Interviewer: The target is the TipAS antibiotic-recognition domain-containing protein from Macrococcus.

Target sequence: MTEQQKFEAFKEEKLKDNEALYGDELREKYDEATLSKSHAHYRHLSQGLFNKAEDAERKMFELLSVMINENLDVSDSIGKEIFEYHKMWLEIMSGMYSAEYHRNLASLYVQDERFAQYYNERVEGSCERLSETILHYTK

Starting nanobody, numbered sequentially: EVQLVESGGGLVQPGRSLTLSCAASGFLFNVFVTGWYRQAPGKQRELVAAINGDETNYADSVKGRFTISRDNAKNSIYLQMNSLRPEDTALYYCAAEISIGPPIEYWGQGTQVTVSS

The predicted pose of the binder on its target:
């Protein structure tokens, strides 16, 4: 399998992993072809951009863990780093950015328990701290 | 709170046009894949049209007749429905989902479109 084929298989696996977590609801509301088309931007990402986005999200979670474990304030320099990594991930994955967009997403994170599940499974308490951090740096 | 509010449904004669609108509050549509679904009596809900960034997708049954668009300034999406047929009679739902990260979905309550003589 070529490196490009491995990369494409990996992207399909991550889409399937998301689908497996929520798949019965998604299948009921979307056909499989439509869902694939809904992920069109994600499928067109270069391997380099995709890896950069994954690295940014990983680093963000590592820093959130430090912020939480050391009870650091969002105004600390680590808060700025968390913000910048989440911004980078968002810009790459969505293909666009504005502070208003980022701010609205952060507010949504604390309104929907499904976001709490996504973030807090990785690092306990991270969903609220991430939302707080984004809101601080998008004032 | 997150809300999607549809409007523009109604009773129209075959061959006429309608424009459906969906306004979002609590988040920006430009973050999500957004679109229109419909459910006719006794049928399963089906995708009608979706928009993600500049990319659009349409069900085969509506291609060439329906157009989805987004106005980021108004935080709204629209469905222009031309050449309406009785088969287009359905409850039309606005929906939004994140296609990266958790696949979180938001749905409106729907707006009725009835196409009859």
């Amino acid at each position: 399998m070529t490196e490009q084929q491995k990369f494409e298989a990996f992207k399909e696996e991550k889409l399937k992993d998301n689908e497996a977590l929520y798949g019965d609801e998604l299948r009921e509301k979307y056909d499989e072809a439509t869902l694939s088309k809904s992920h069109a931007h994600y499928r067109h990402l270069s391997q380099g951009l995709f890896n950069k986005a994954e690295d940014a999200e990983r680093k963000m979670f590592e820093l959130l863990s430090v912020m939480i474990n050391e009870n650091l304030d969002v105004s600390d320099s680590i808060g700025k780093e968390i913000f910048e990594y989440h911004k980078m991930w968002l810009e790459i994955m969505s293909g666009m950015y504005s502070a208003e967009y980022h701010r609205n997403l952060a507010s949504l994170y604390v309104q929907d328990e499904r976001f709490a599940q996504y973030y807090n499974e990785r690092v306990e308490g991270s969903c609220e701290r991430l939302s707080e951090t984004i809101l601080h740096y998008t004032k | 709170e997150v809300q999607l509010v549809e409007s523009g449904g109604g009773l129209v004669q075959p061959g006429r046009s309608l424009t459906l609108s969906c306004a979002a509050s609590g988040f920006l549509f430009n973050v999500f894949v957004t679109g229109w679904y419909r459910q006719a009596p006794g049928k399963q809900r089906e995708l009608v049209a979706a928009i993600n960034g500049d990319e659009t997708n349409y069900a085969d049954s509506v291609k060439g007749r329906f157009t989805i668009s987004r106005d980021n300034a108004k935080n709204s999406i629209y469905l222009q429905m031309n050449s309406l047929r009785p088969e287009d009679t359905a409850l039309y739902y606005c929906a939004a989902e994140i296609s990266i990260g958790p696949p979180i979905e938001y749905w409106g309550q729907g707006t009725q479109v009835t196409v009859s003589s």

Designer: Every structure and binding outcome here is a computer prediction rather than a measurement.

Interviewer: What does the first step, I104V in CDR3, do?

Designer: It is expected to give a stronger binder, which becomes the parent. Valine rests against target R114 and F115, as isoleucine does. The smaller side chain may let the nanobody settle differently: its V33 gains target L35 and H39, and its Y37 hydrogen-bonds to the L35 backbone.

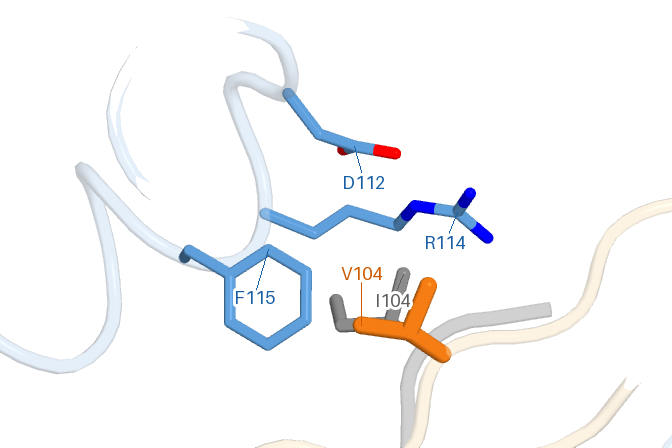
I104V beside target R114 and F115, with the old side chain gray, the new one orange and target residues blue. Dashes in these pictures mark polar contacts in a single prediction; some don't hold up in repeat predictions, and the text doesn't count them.

Interviewer: What about V31L+S99N?

Designer: Predicted binding strengthens, and both mutations stay. In CDR1, the longer L31 keeps target Y101 and also reaches L105. In CDR3, N99 meets target N18, whereas serine only grazes S36 and H39. Either mutation could be responsible.

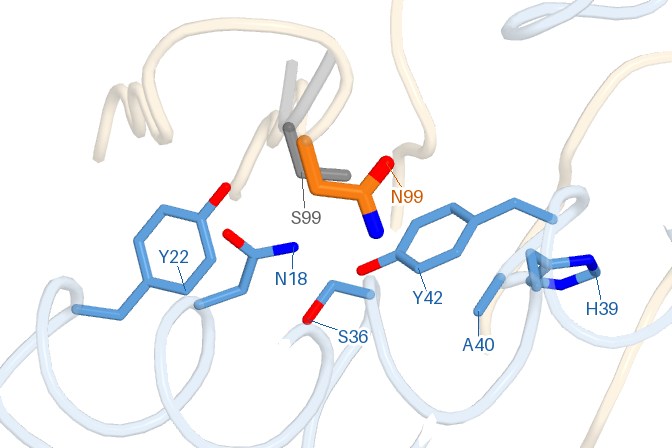
S99N with target N18, S36 and H39.

Interviewer: And E97L, in CDR3?

Designer: That is expected to be a weaker binder, so the parent stands. Glutamate touches target Y22 and L35 and hydrogen-bonds to the S36 backbone. Leucine's side chain cannot make that bond, which may explain why it finds no lasting partner as the pose moves.

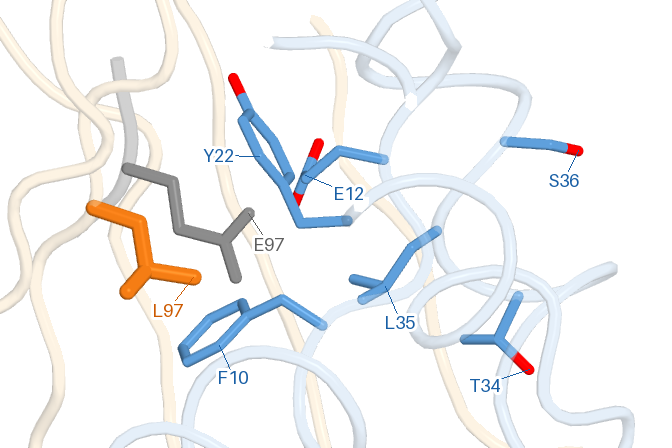
E97L with target Y22, L35 and S36.

Interviewer: How does G53N+I100L fare?

Designer: It becomes the parent, with stronger predicted binding. N53 in CDR2 just brushes target M96, while L100 in CDR3 keeps isoleucine's target partners, W89, M93 and S94. Elsewhere, binder L31 gains target L90, and binder E97 and N99 hydrogen-bond to target S36 and Y30, respectively. The benefit may be indirect, and neither mutation is isolated.

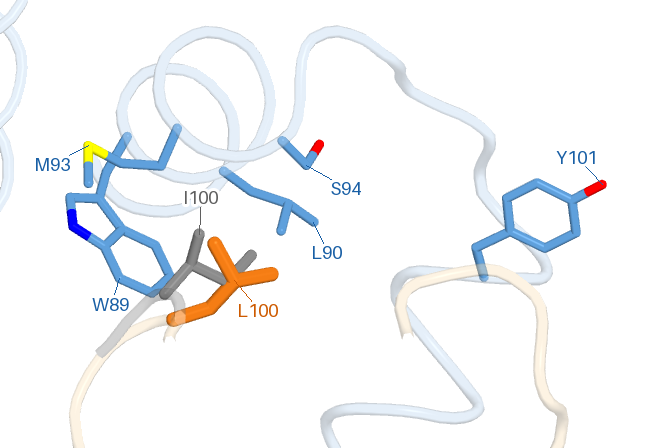
I100L with target W89, M93 and S94.

Interviewer: What happens with G26R, in CDR1?

Designer: A weaker binder is expected, and it is dropped. Glycine skims target L108 and Q111, and arginine only Q111. The added bulk seems to unsettle the loop, since binder N30 loses its hydrogen bond to target Y101.

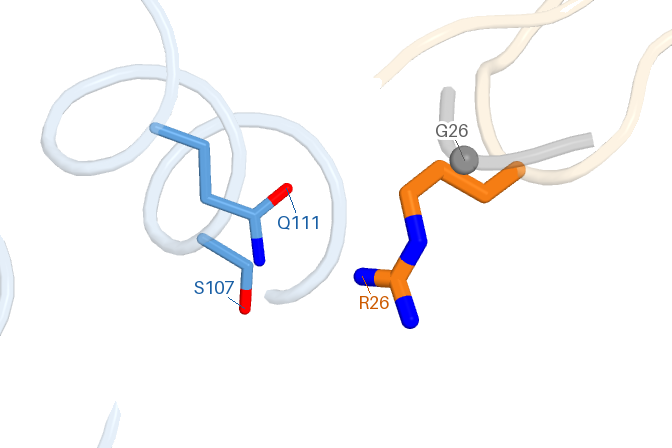
G26R near target S107 and Q111, with the old binder laid onto the new pose.

Interviewer: And L28D+V104I?

Designer: The pair is predicted to bind more weakly than the parent. In CDR1, D28 adds a hydrogen bond to target N104, which leucine already touches, while I104 keeps target R114 and F115. However, the nanobody shifts, and its L31 loses target L90 and M96. Undoing the first step may contribute.

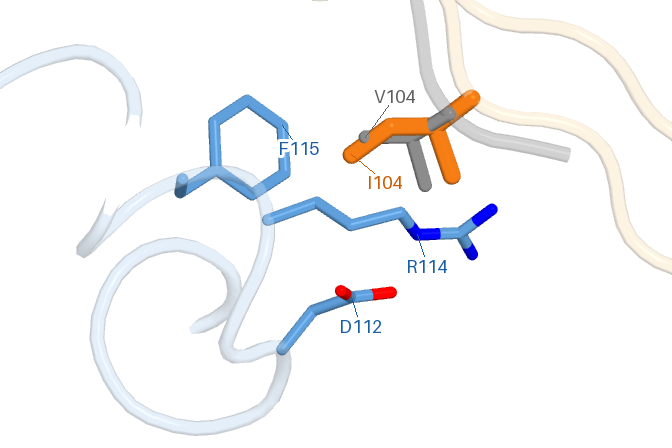
V104I with target D112, R114 and F115.

Interviewer: What comes of L28N+E55L?

Designer: Expected binding weakens, so neither stays. N28 also hydrogen-bonds to target N104, and position 55 in CDR2 trades faint contact around target H39 for faint contact with T34. Binder F27 and N30 lose target L108 and Y101, respectively, perhaps outweighing the new bond.

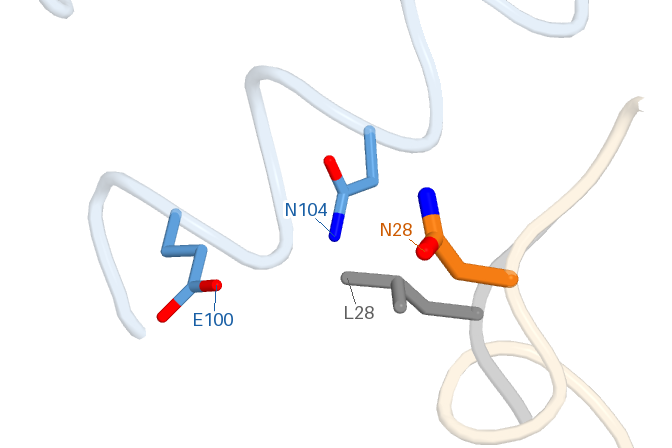
L28N with target E100 and N104.

Interviewer: How about G26L+N57D?

Designer: It is set aside as a weaker predicted binder. L26 finds no stable contact. In CDR2, N57 hydrogen-bonds to the backbone of target S38, but D57 hardly reaches that residue. Aspartate lacks asparagine's hydrogen-bond donor, which could matter here.

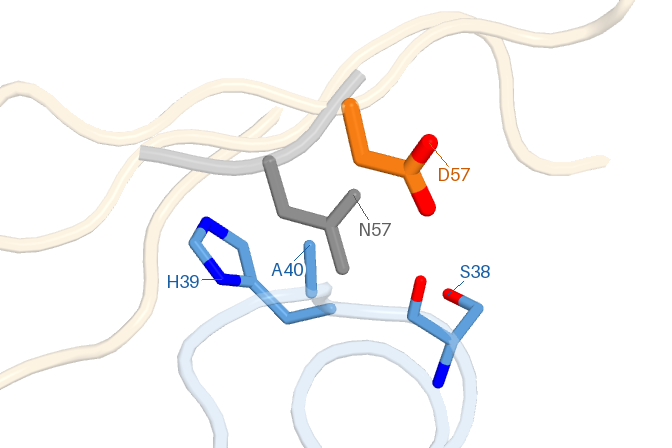
N57D with target S38, H39 and A40.

Interviewer: What does P102V do in CDR3?

Designer: It is expected to make a weaker binder, leaving the parent in place. Valine lies against target F115 and Y118 just as proline does, so local contacts don't explain it. The pose does change, separating binder L31 from target L90 and binder N99 from target Y30.

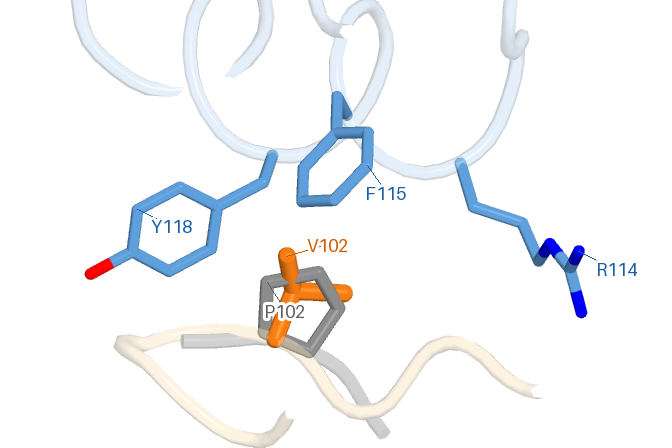
P102V near target F115 and Y118, with the old binder laid onto the new pose.

Interviewer: And N57S+N99S?

Designer: Predicted binding is weaker, and both asparagines remain. They hydrogen-bond to target S38 and Y30, respectively, while neither serine holds a contact, plausibly because serine is too short. The two losses can't be weighed separately.

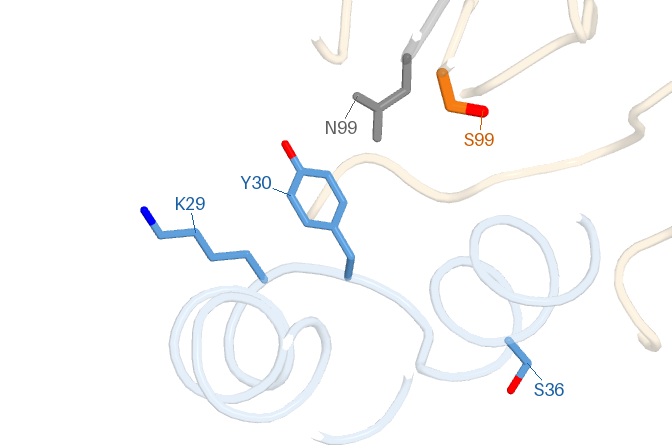
N99S with target K29, Y30 and S36.

Interviewer: What about N30S+P102V?

Designer: This is expected to be a far weaker binder than the parent. V102 keeps target F115 and Y118, but S30 in CDR1 gives up asparagine's packing and hydrogen bond with target Y101, merely grazing M96. P102V alone costs less, suggesting that losing N30 adds to the harm.

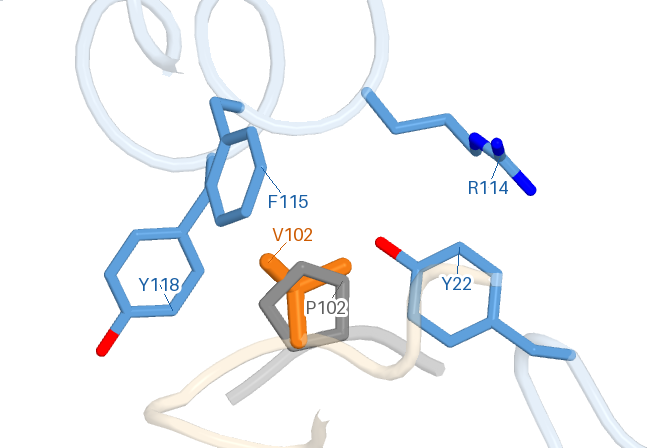
P102V beside target R114, F115 and Y118, with the old binder laid onto the new pose.

Interviewer: And L28A+P102V?

Designer: Weaker binding is predicted, so the parent holds. A28 still touches target N104, while position 102 keeps target F115 but loses Y118. Binder L31 also slips off target L90 and M96. Since P102V is unfavorable alone, alanine's share is unclear.

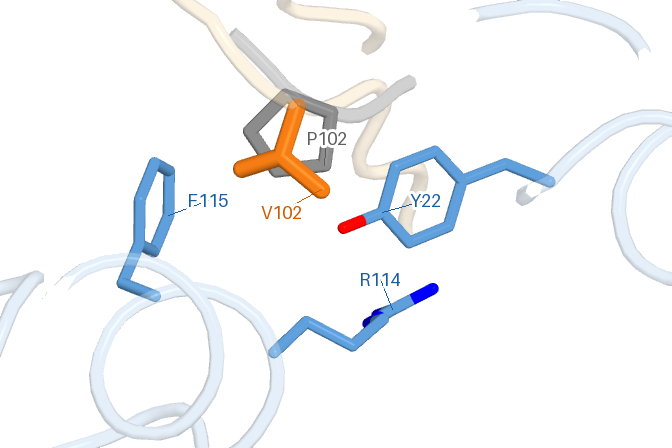
P102V near target Y22, R114 and F115, with the old binder laid onto the new pose.

Interviewer: Where does G101A+V104I lead?

Designer: To a much weaker predicted binder, which is discarded. In CDR3, glycine lightly touches target W89 and Y118, and alanine sits more firmly against Y118. I104 retains target R114 and F115. Yet the pose moves and binder N30 loses target Y101, so extra bulk in CDR3 may be disturbing CDR1.

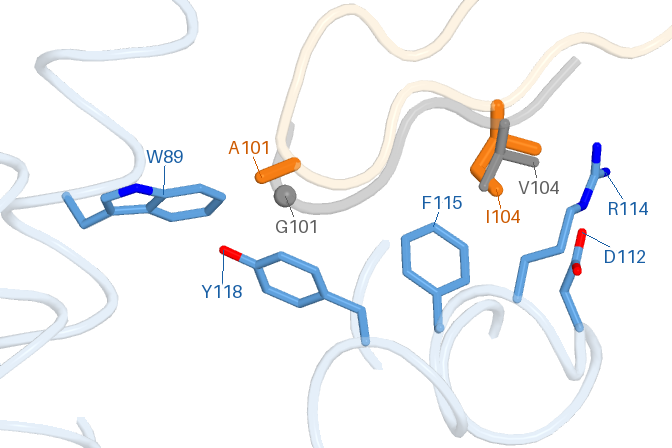
G101A+V104I with target W89, R114, F115 and Y118.

Interviewer: What is the effect of E97W+N99E?

Designer: Expected binding is about unchanged, and the parent stays. The hydrogen bonds to target S36 and Y30 disappear, while W97 meets target Y42 and E99 meets target R43. Binder L31 gains target W89 and M93. New packing in a shifted pose may offset the lost bonds.

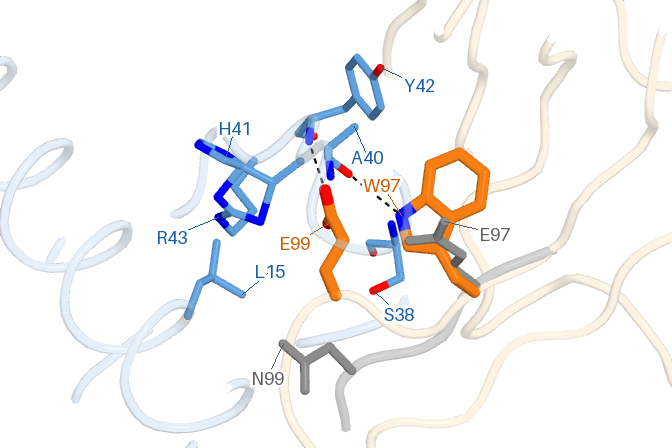
E97W+N99E near target Y42 and R43, with the old binder laid onto the new pose.

Interviewer: And N99Y+V104Q?

Designer: A far weaker binder is expected, so neither is kept. Y99 trades the hydrogen bond to target Y30 for contact with S36. Q104 keeps valine's partners and adds a hydrogen bond to target R114. The cost may lie in CDR1, where binder L31 loses target L90 and M96, and binder F32 loses target L108.

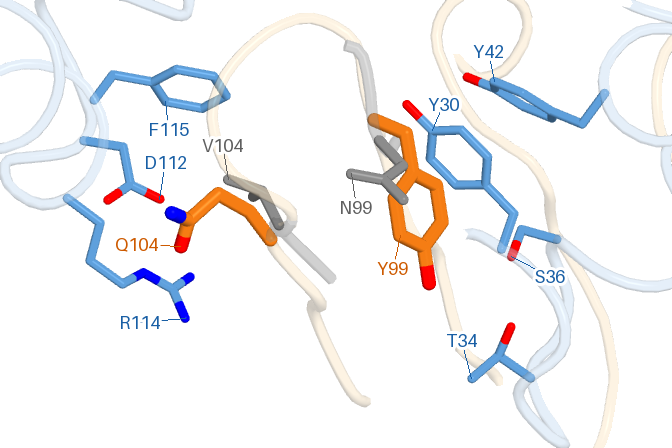
N99Y+V104Q with target Y30, S36, R114 and F115.

Interviewer: How does A50Y+G101R turn out?

Designer: Predicted binding falls far below the parent's. In CDR2, Y50 meets target K37, whereas alanine skims L35 and S38. R101 lies against target W89 and Y118 and forms salt bridges with E54 and E57. Fitting these large residues apparently displaces the nanobody, pulling its N30 off target Y101 and its L31 off target L90.

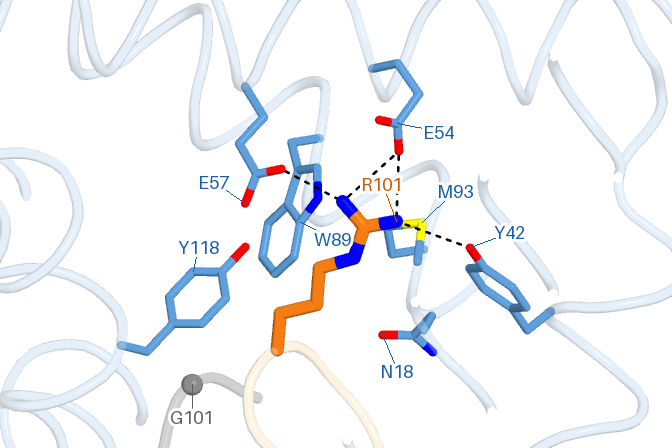
G101R with target E54, E57, W89 and Y118.

Interviewer: What about G101P+P102V?

Designer: This is expected to be a stronger binder, and it becomes the parent. Where glycine makes little contact, P101 nestles among target W89, Y109, F115, Y118 and Y119, while V102 keeps F115 and Y118. Binder L100 gains target L90 and a backbone hydrogen bond to Y109. P102V alone is unfavorable on the same parent, so G101P makes the difference here, probably because its compact, rigid ring suits those aromatic side chains.

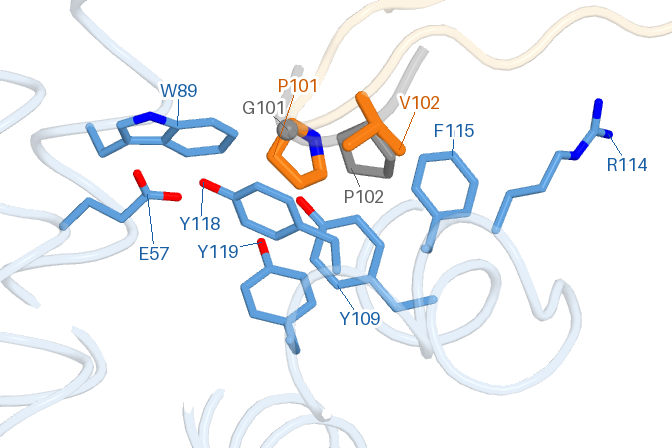
G101P+P102V with target W89, Y109, F115, Y118 and Y119.

Interviewer: And G35M+P101I?

Designer: It is expected to be a much weaker binder and is dropped. In the parent, G35 in CDR1 grazes target L35 and P101 occupies the aromatic cluster. The variant has no reliable pose, so its contacts can't explain the result, and crowding by either mutation is only a guess.

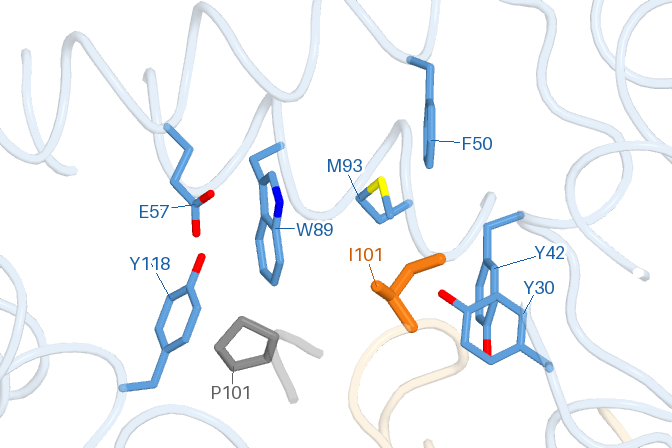
P101I near target W89, M93 and Y118, with the variant laid onto the earlier design's pose.

Interviewer: Which design comes out best overall?

Designer: The one carrying V31L+G53N+S99N+I100L+G101P+P102V+I104V. It is expected to be a far stronger binder than the start, and its interface is modelled with confidence.

Final sequence: EVQLVESGGGLVQPGRSLTLSCAASGFLFNLFVTGWYRQAPGKQRELVAAINNDETNYADSVKGRFTISRDNAKNSIYLQMNSLRPEDTALYYCAAEINLPVPVEYWGQGTQVTVSS

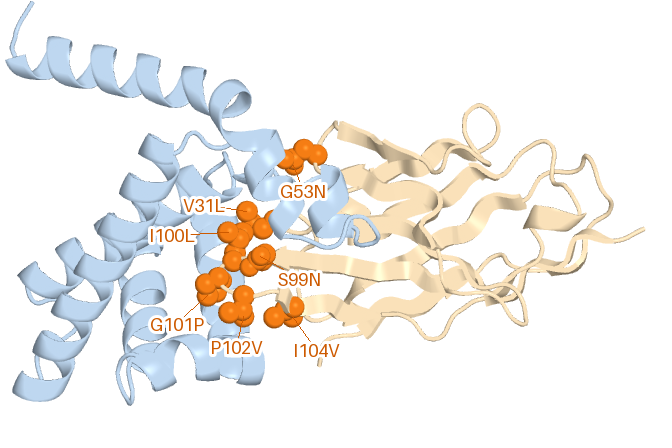
The final complex, with the target pale blue, the binder pale orange and side chains that differ from the start as orange spheres.

Interviewer: So what does this target want from a binder?

Designer: The predictions favor compact, nonpolar CDR3 side chains against the target's aromatic-rich helices. Binder L100 sits on target W89, L90 and M93, binder P101 fills the aromatic cluster with V102 beside it, and binder I98 and V104 cover target F115. In CDR1, they favor leucine at 31 against target M96, Y101 and L105, and asparagine at 30 bonding to Y101. Binder aromatics F27, F32 and Y106 gather around target L108, while binder Y37 and E97 supply hydrogen bonds to the target backbone around L35 and S36.

They disfavor leucine at binder position 97, arginine at 26, shortening both 57 and 99 to serine, and valine at 102 without proline before it. Alanine, arginine and isoleucine at 101 all appear in far weaker predicted binders, though always with a second mutation. A new hydrogen bond or salt bridge does not seem to pay when CDR1 loses its hold in exchange.